Client: The target is a TfoX-like protein from Solirubrobacter: MAYDERVAERVRELIAVRPDVVEKRMFGGLGWMLRGNMAVGAMSTGGLLVRVEPEEVEALIREPHVGTFGREGSKPMKGFVVVEPDGLSEAEFADWVDRGCDRALSLPAK

The starting nanobody, numbered sequentially, is: QVQLVESGGGLVQPGGSLRLSCAASGFTVSSRVISWVRQAPGEGFEWVSSILTDGSTDDGDSAKGRFTTSRDDAKNTLYLQMSNLQPEDTGVYYCATDVPTSRKDVRLSWGQGTQVTVSS

In silico complex, binder last:
């Protein structure tokens, strides 16, 4: 599978109320784009990719369920984290999806 | 080990065409989703297109109707055929794929990139 279908279904249910969301299949999984900017992704590994403020990454990855996104052998890519969805409440999962969408909407449209 | 090498970039006039290549080694190109991404000077990365394991493709808004991604399994190589190029398409183009990782630590592999410059 190019992405985790269970995570993708959860994202679709939450993001359905947002206009102009586009799904795109890319390396590592399925991405949801808002005006050309990636907001969140359902990774092939089962994680949830979330766009965040670049300055937030260091603090967020201190949480045991939050990990990194980046080039192999390099520092983590700024502006993104990956969240392990197992053990999250529906409200916590929704908050992560909303965080990614709000961040993407804060960026210039492409 | 996984390696990707981009080539085929160059200088082209507005409206021109280029074909980029992405030679893969250490894995079979049909076994993974592989994407083209680009970076303009002083800007972040922009996803351009993807090719899936079954050969189907997805394109970004910037590539809409102008770029075609394809794969030659015998040569273990991907291509990005670009047409009607505009100055806004100027940048370094990379092909990228993920490597096996944990659920919360996602890693990518990509090559050195190939420069595309569109100017009159």
């Amino acid at each position: 599978m190019a992405y985790d279908e269970r995570v993708a279904e959860r994202v679709r249910e939450l993001i359905a109320v947002r206009p102009d969301v586009v799904e795109k299949r890319m390396f590592g999984g399925l991405g949801w784009m808002l005006r050309g900017n990636m907001a969140v992704g359902a990774m092939s590994t089962g994680g949830l990719l979330v766009r965040v403020e670049p300055e937030e990454v260091e603090a967020l990855i201190r949480e045991p369920h939050v990990g990194t996104f980046g080039r192999e052998g390099s520092k983590p890519m700024k502006g993104f984290v990956v969240v392990e969805p197992d053990g999250l409440s529906e409200a916590e999962f929704a908050d992560w999806v909303d965080r990614g969408c709000d961040r993407a909407l804060s960026l210039p449209a492409k | 080990q996984v390696q990707l090498v981009e080539s085929g970039g160059g200088l082209v006039q507005p409206g021109g065409s280029l074909r980029l290549s992405c030679a893969a080694s250490g894995f079979t190109v049909s076994s993974r989703v592989i994407s083209w991404v680009r970076q303009a000077p002083g800007e972040g990365f922009e996803w351009v297109s993807s090719i899936l394991t079954d050969g189907s493709t997805d394109d970004g808004d910037s590539a809409k109707g102008r770029f075609t991604t394809s794969r030659d399994d015998a040569k273990n190589t991907l291509y990005l055929q670009m047409s009607n190029l505009q100055p806004e398409d100027t940048g370094v183009y990379y092909c990228a794929t993920d490597v096996p990782t944990s659920r919360k630590d996602v890693r990518l592999s990509w090559g050195q990139g190939t420069q595309v410059t569109v100017s009159s």

Consultant: All structures and binding outcomes here are computed predictions, not measurements.

Client: In the first trial, does the nanobody with p.Arg107Ile bind more tightly than the starting design?

Consultant: No, it is predicted to bind far less tightly. Binder Arg107 hydrogen-bonds to the backbone and side chain of target Thr68. Isoleucine's side chain cannot, which may explain why the variant has no reliable placement.

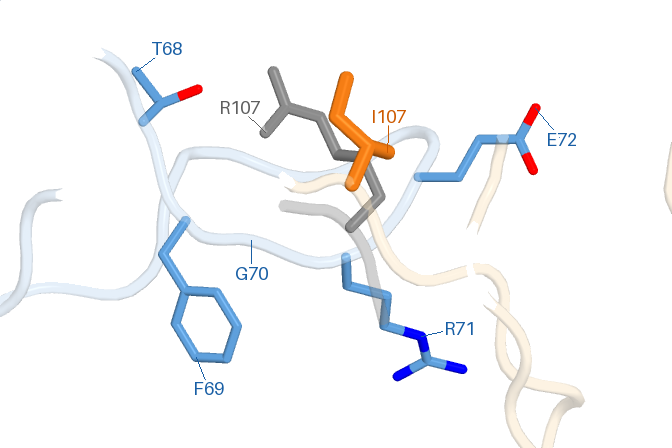
Mutation p.Arg107Ile, with the old side chain gray, the new one orange and target Thr68 to Glu72 blue. In every panel, a dashed line is a polar contact in that particular model; the text follows the consensus of the predictions, so the two can differ.

Client: Does p.Ile34Val/p.Asp98Glu/p.Lys104Arg improve binding, or is it a liability?

Consultant: It improves predicted binding, and all three mutations carry forward. Binder Asp98 rests against target Gly28, whereas the longer Glu98 reaches Met43 and hydrogen-bonds to Ser44 and Thr45. Binder Arg104 keeps lysine's bond to target Pro64 but loses the backbone pairing with Thr68. Binder Val34 makes no steady contact. The pose also shifts, so no single mutation can be credited.

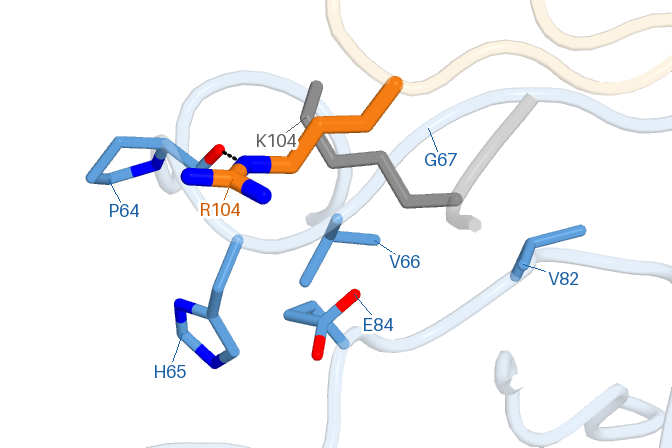
Mutation p.Lys104Arg beside target Pro64, His65 and Val66.

Client: How does p.Arg104Gly compare in affinity with the best design so far?

Consultant: Its predicted affinity falls far short, with no dependable pose. Binder Arg104 bonds to the backbone of target Pro64 and lies against His65. Glycine removes that side chain and may also loosen the binder's CDR3 loop.

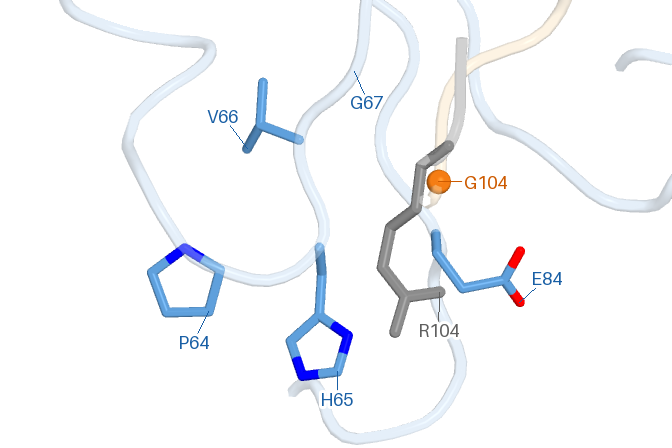
Mutation p.Arg104Gly beside target Pro64 and His65.

Client: Is complex formation favoured or disfavoured by p.Leu52Gly/p.Glu98Lys/p.Arg103Gly?

Consultant: Strongly disfavoured in the prediction, which gives no convincing complex. Beforehand, binder Leu52 touches target Met1 and Ala2, while binder Arg103 only grazes the surface. Lysine cannot accept hydrogen bonds as binder Glu98 does, a plausible cause that this trial cannot isolate.

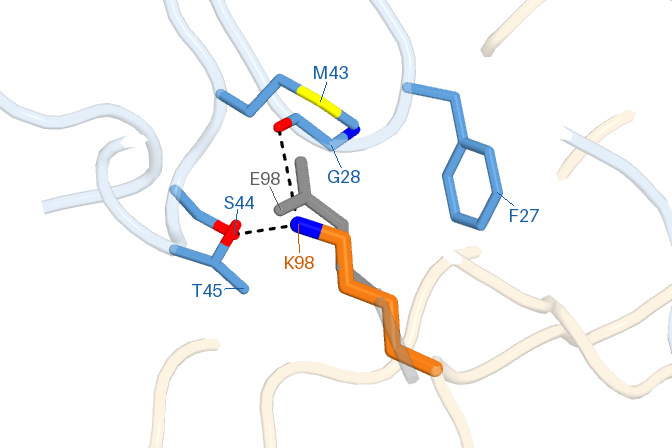
Mutation p.Glu98Lys beside target Met43, Ser44 and Thr45.

Client: How should p.Asp105His rank against the best design so far?

Consultant: Far below it in predicted binding. Binder His105 keeps aspartate's hydrogen bonds to target Thr68, but binder Arg107 loses its bond to that residue's backbone. The bulkier ring may disturb its neighbours, though the contacts hardly explain so large a drop.

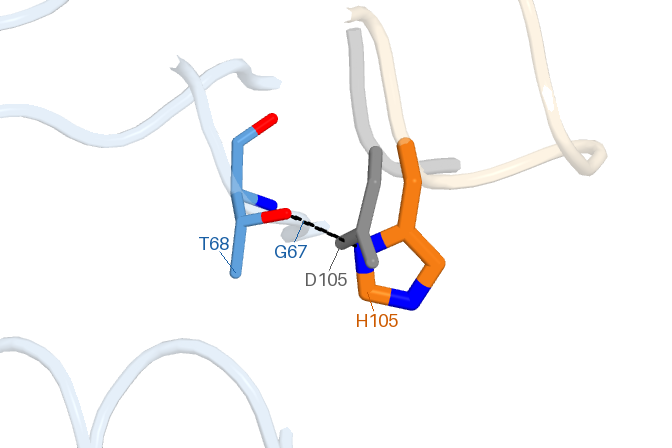
Mutation p.Asp105His beside target Gly67 and Thr68.

Client: Has binding improved with p.Asp58Leu/p.Arg104Pro?

Consultant: No, predicted binding declines sharply, and the pose is uncertain. Leucine cannot replace binder Asp58's salt bridge to target Arg25. Proline removes the arginine that bonds to target Pro64 and constrains the binder's backbone. Either could be responsible.

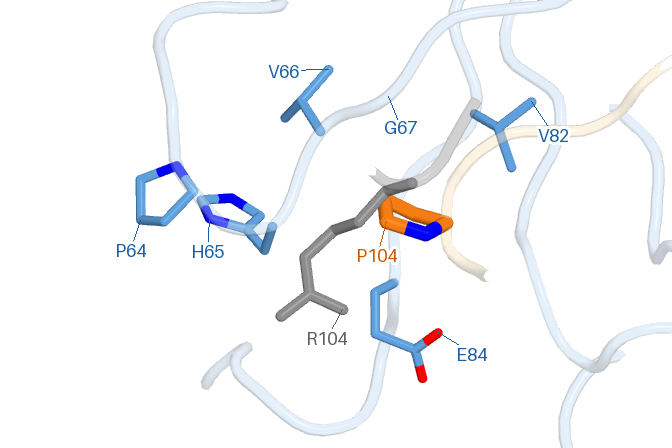
Mutation p.Arg104Pro beside target Pro64 and His65.

Client: Does p.Asp58Glu bind more tightly than the best design so far?

Consultant: Yes, more tightly by prediction, so it carries forward. Binder Glu58 retains the salt bridge to target Arg25 and the bond to Ala2's backbone, adding a bond to Met1's backbone and packing against Ala2. The extra methylene probably gives the same charge better reach.

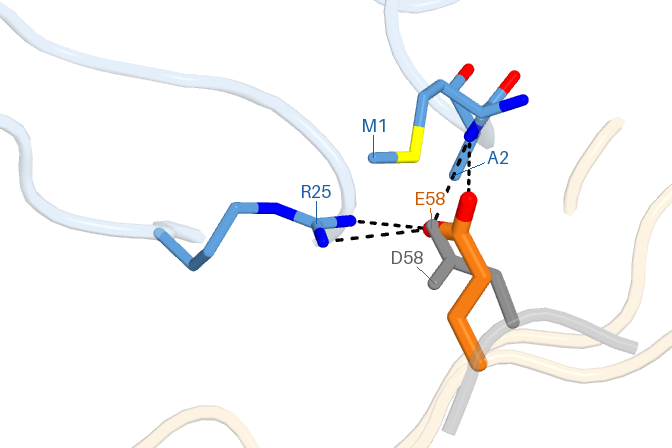
Mutation p.Asp58Glu beside target Met1, Ala2 and Arg25.

Client: Is p.Glu58Val/p.Arg103Gln/p.Val106Phe an improvement or a liability?

Consultant: A large predicted liability, with the nanobody sitting differently. Binder Val58 touches target Met26 and has no salt bridge to Arg25. Binder Phe106 loses valine's backbone pairing with target Thr68 and Gly70, perhaps because the ring is too bulky. Binder position 103 stays marginal.

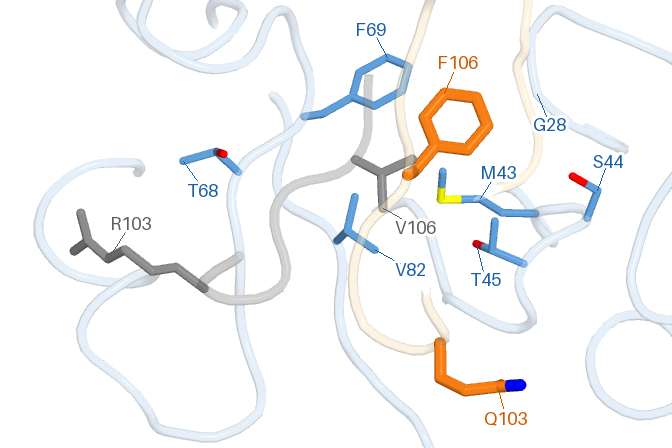
Mutations p.Val106Phe/p.Arg103Gln beside target Met43, Thr45 and Phe69.

Client: How does p.Arg107Met compare in affinity?

Consultant: It is predicted to fall short of the best design so far. Binder Met107 still lies along target Gly70, Arg71 and Glu72 but loses both hydrogen bonds to Thr68. This suggests that arginine's polar tip contributes something packing cannot replace.

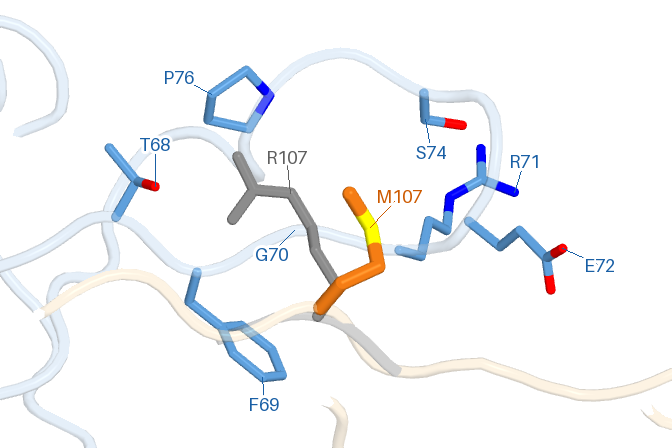
Mutation p.Arg107Met beside target Thr68 to Glu72.

Client: Does p.Leu52Lys/p.Val106Thr favour or disfavour complex formation?

Consultant: Neither; predicted formation is about the same, and the pair is not kept. Binder Lys52 still touches target Met1 and Ala2. Binder Thr106 loses contact with target Val82 but preserves the backbone pairing, probably because it is shaped like valine.

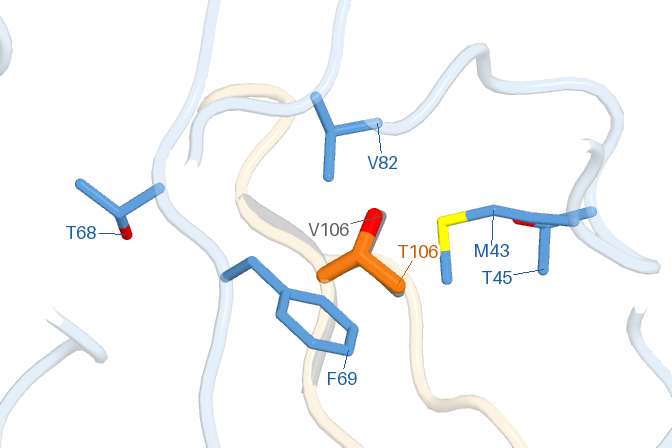
Mutation p.Val106Thr beside target Met43, Thr68 and Val82.

Client: Where does p.Arg104Glu rank against the best design so far?

Consultant: Far below it in modelled binding. Binder Glu104 still touches target His65, but loses the bond to Pro64 and puts a negative charge near target Glu84. Repulsion likely compounds the lost bond.

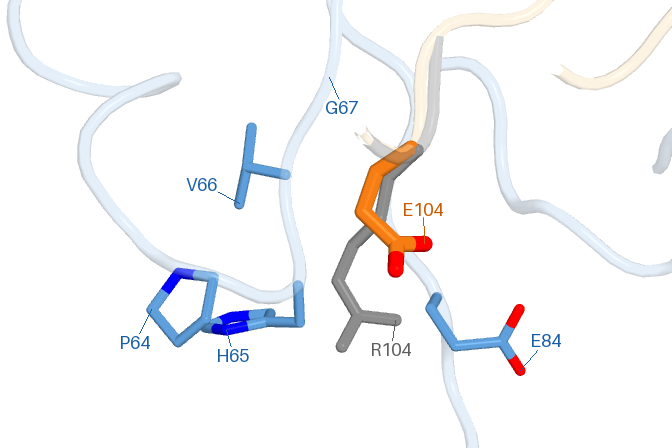
Mutation p.Arg104Glu beside target Pro64, His65 and Glu84.

Client: Has binding improved with p.Pro100Lys/p.Ser109Val?

Consultant: Yes, predicted binding improves, and both mutations carry forward. Binder Lys100 keeps proline's contact with target Thr45 and adds a salt bridge to Glu84. Binder Val109 rests against target Glu72, which serine only brushes. Meanwhile, binder Arg104 trades its bond to target Pro64 for bonds to the backbones of Ile61, Glu63 and Val66. Either mutation could contribute.

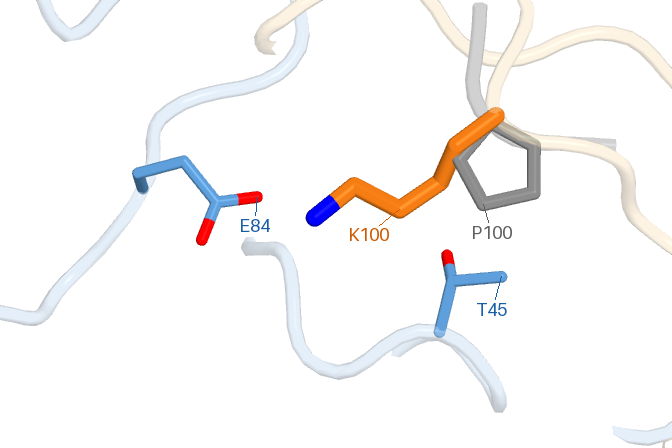
Mutation p.Pro100Lys beside target Thr45 and Glu84.

Client: Does p.Ser50Pro/p.Glu98Asp bind more tightly than the best design so far?

Consultant: No, it is predicted to bind far less tightly. Binder Asp98 still bonds to target Ser44 and Thr45, but no longer reaches Met43 or Ser44's backbone. Binder Pro50 touches target Ala2, and binder Ser35 loses its bond to target Gly28. The shorter acid, strain from proline, or both may be responsible.

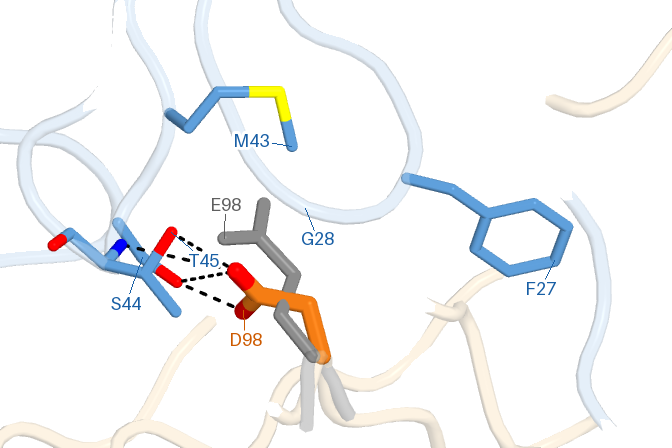
Mutation p.Glu98Asp beside target Met43, Ser44 and Thr45.

Client: Does p.Leu52Val/p.Arg104Asn/p.Leu108Asn help binding, or is it a liability?

Consultant: It is a major predicted liability. Binder Val52 loses target Met1, and binder Asn104 bonds only to target Pro64, replacing arginine's wider network. Binder Asn108 keeps its backbone pairing but loses contact with target Phe69, whose ring probably suits leucine better. Their separate costs are unknown.

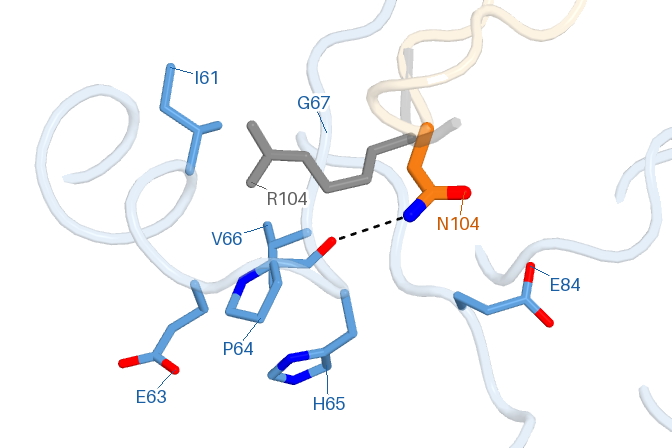
Mutation p.Arg104Asn beside target Ile61, Glu63, Pro64 and Val66.

Client: How does p.Lys100Ser compare with the best design so far?

Consultant: Its computed affinity falls far short. Binder Ser100 loses the salt bridge to target Glu84 and scarcely reaches Thr45. As the only mutation here, it suggests that lysine's length and charge matter.

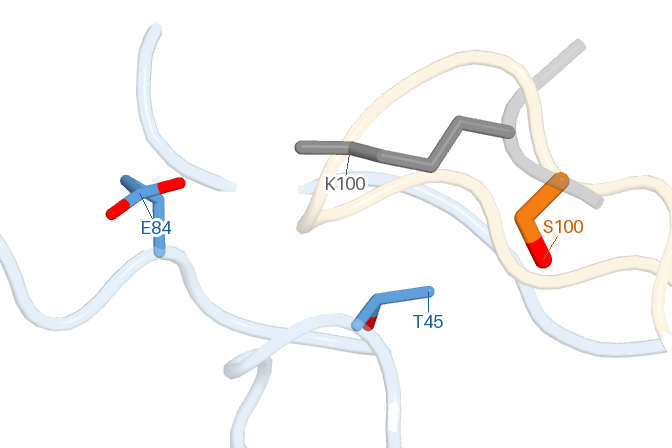
Mutation p.Lys100Ser beside target Thr45 and Glu84.

Client: Is complex formation favoured or disfavoured by p.Val29Ile?

Consultant: Neither; the prediction is essentially unchanged, so valine stays. Neither side chain at binder position 29 makes lasting contact with the target.

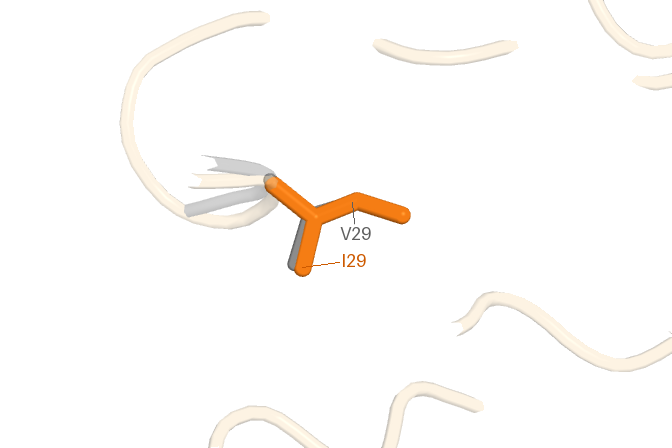
Mutation p.Val29Ile, with no target residue close enough to draw.

Client: How should p.Leu52Asp/p.Arg107Lys rank?

Consultant: Below the best design so far in predicted binding. Binder Asp52 gives up most of leucine's contact with target Met1 and Ala2. Binder Lys107 bonds to the backbone of target Ser74 instead of Thr68. Positive charge alone may not replace arginine, though the accompanying mutation leaves that uncertain.

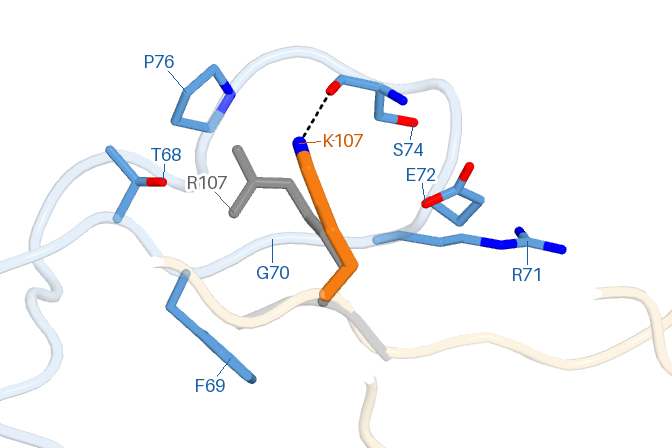
Mutation p.Arg107Lys beside target Thr68, Glu72 and Ser74.

Client: Which design is best overall?

Consultant: The one carrying p.Ile34Val/p.Asp58Glu/p.Asp98Glu/p.Pro100Lys/p.Lys104Arg/p.Ser109Val. It is predicted to bind far better than the start, with a confidently modelled interface: QVQLVESGGGLVQPGGSLRLSCAASGFTVSSRVVSWVRQAPGEGFEWVSSILTDGSTEDGDSAKGRFTTSRDDAKNTLYLQMSNLQPEDTGVYYCATEVKTSRRDVRLVWGQGTQVTVSS

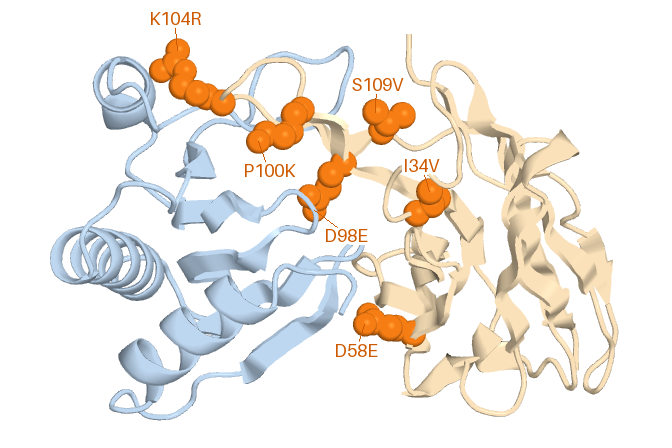
The final complex, with the target pale blue, the binder pale orange and side chains that differ from the start as orange spheres.

Client: What does this target want from a binder?

Consultant: The predictions favour a CDR3 that pairs its backbone with target Thr68, Gly70 and Glu72, using a compact residue at binder position 106 and leucine at 108. Alongside, binder Asp105 and Arg107 hydrogen-bond to target Thr68, while binder Val37, Phe45, Ala96, Leu108 and Trp110 give target Phe27 hydrophobic surroundings.

They also favour long, charged binder side chains: Glu58 for the target's Arg25 and amino terminus, Glu98 for its Ser44 and Thr45, Lys100 for its Glu84, and Arg104 for its backbone at Ile61, Glu63 and Val66.

The predictions argue against glycine or an acid at binder position 104, serine at 100, histidine at 105 and hydrophobic replacements at 107. Less certainly, since those mutations come in combination, they also discourage a bulky ring at 106, losing the acid at 58, and shortening or reversing the charge of Glu98.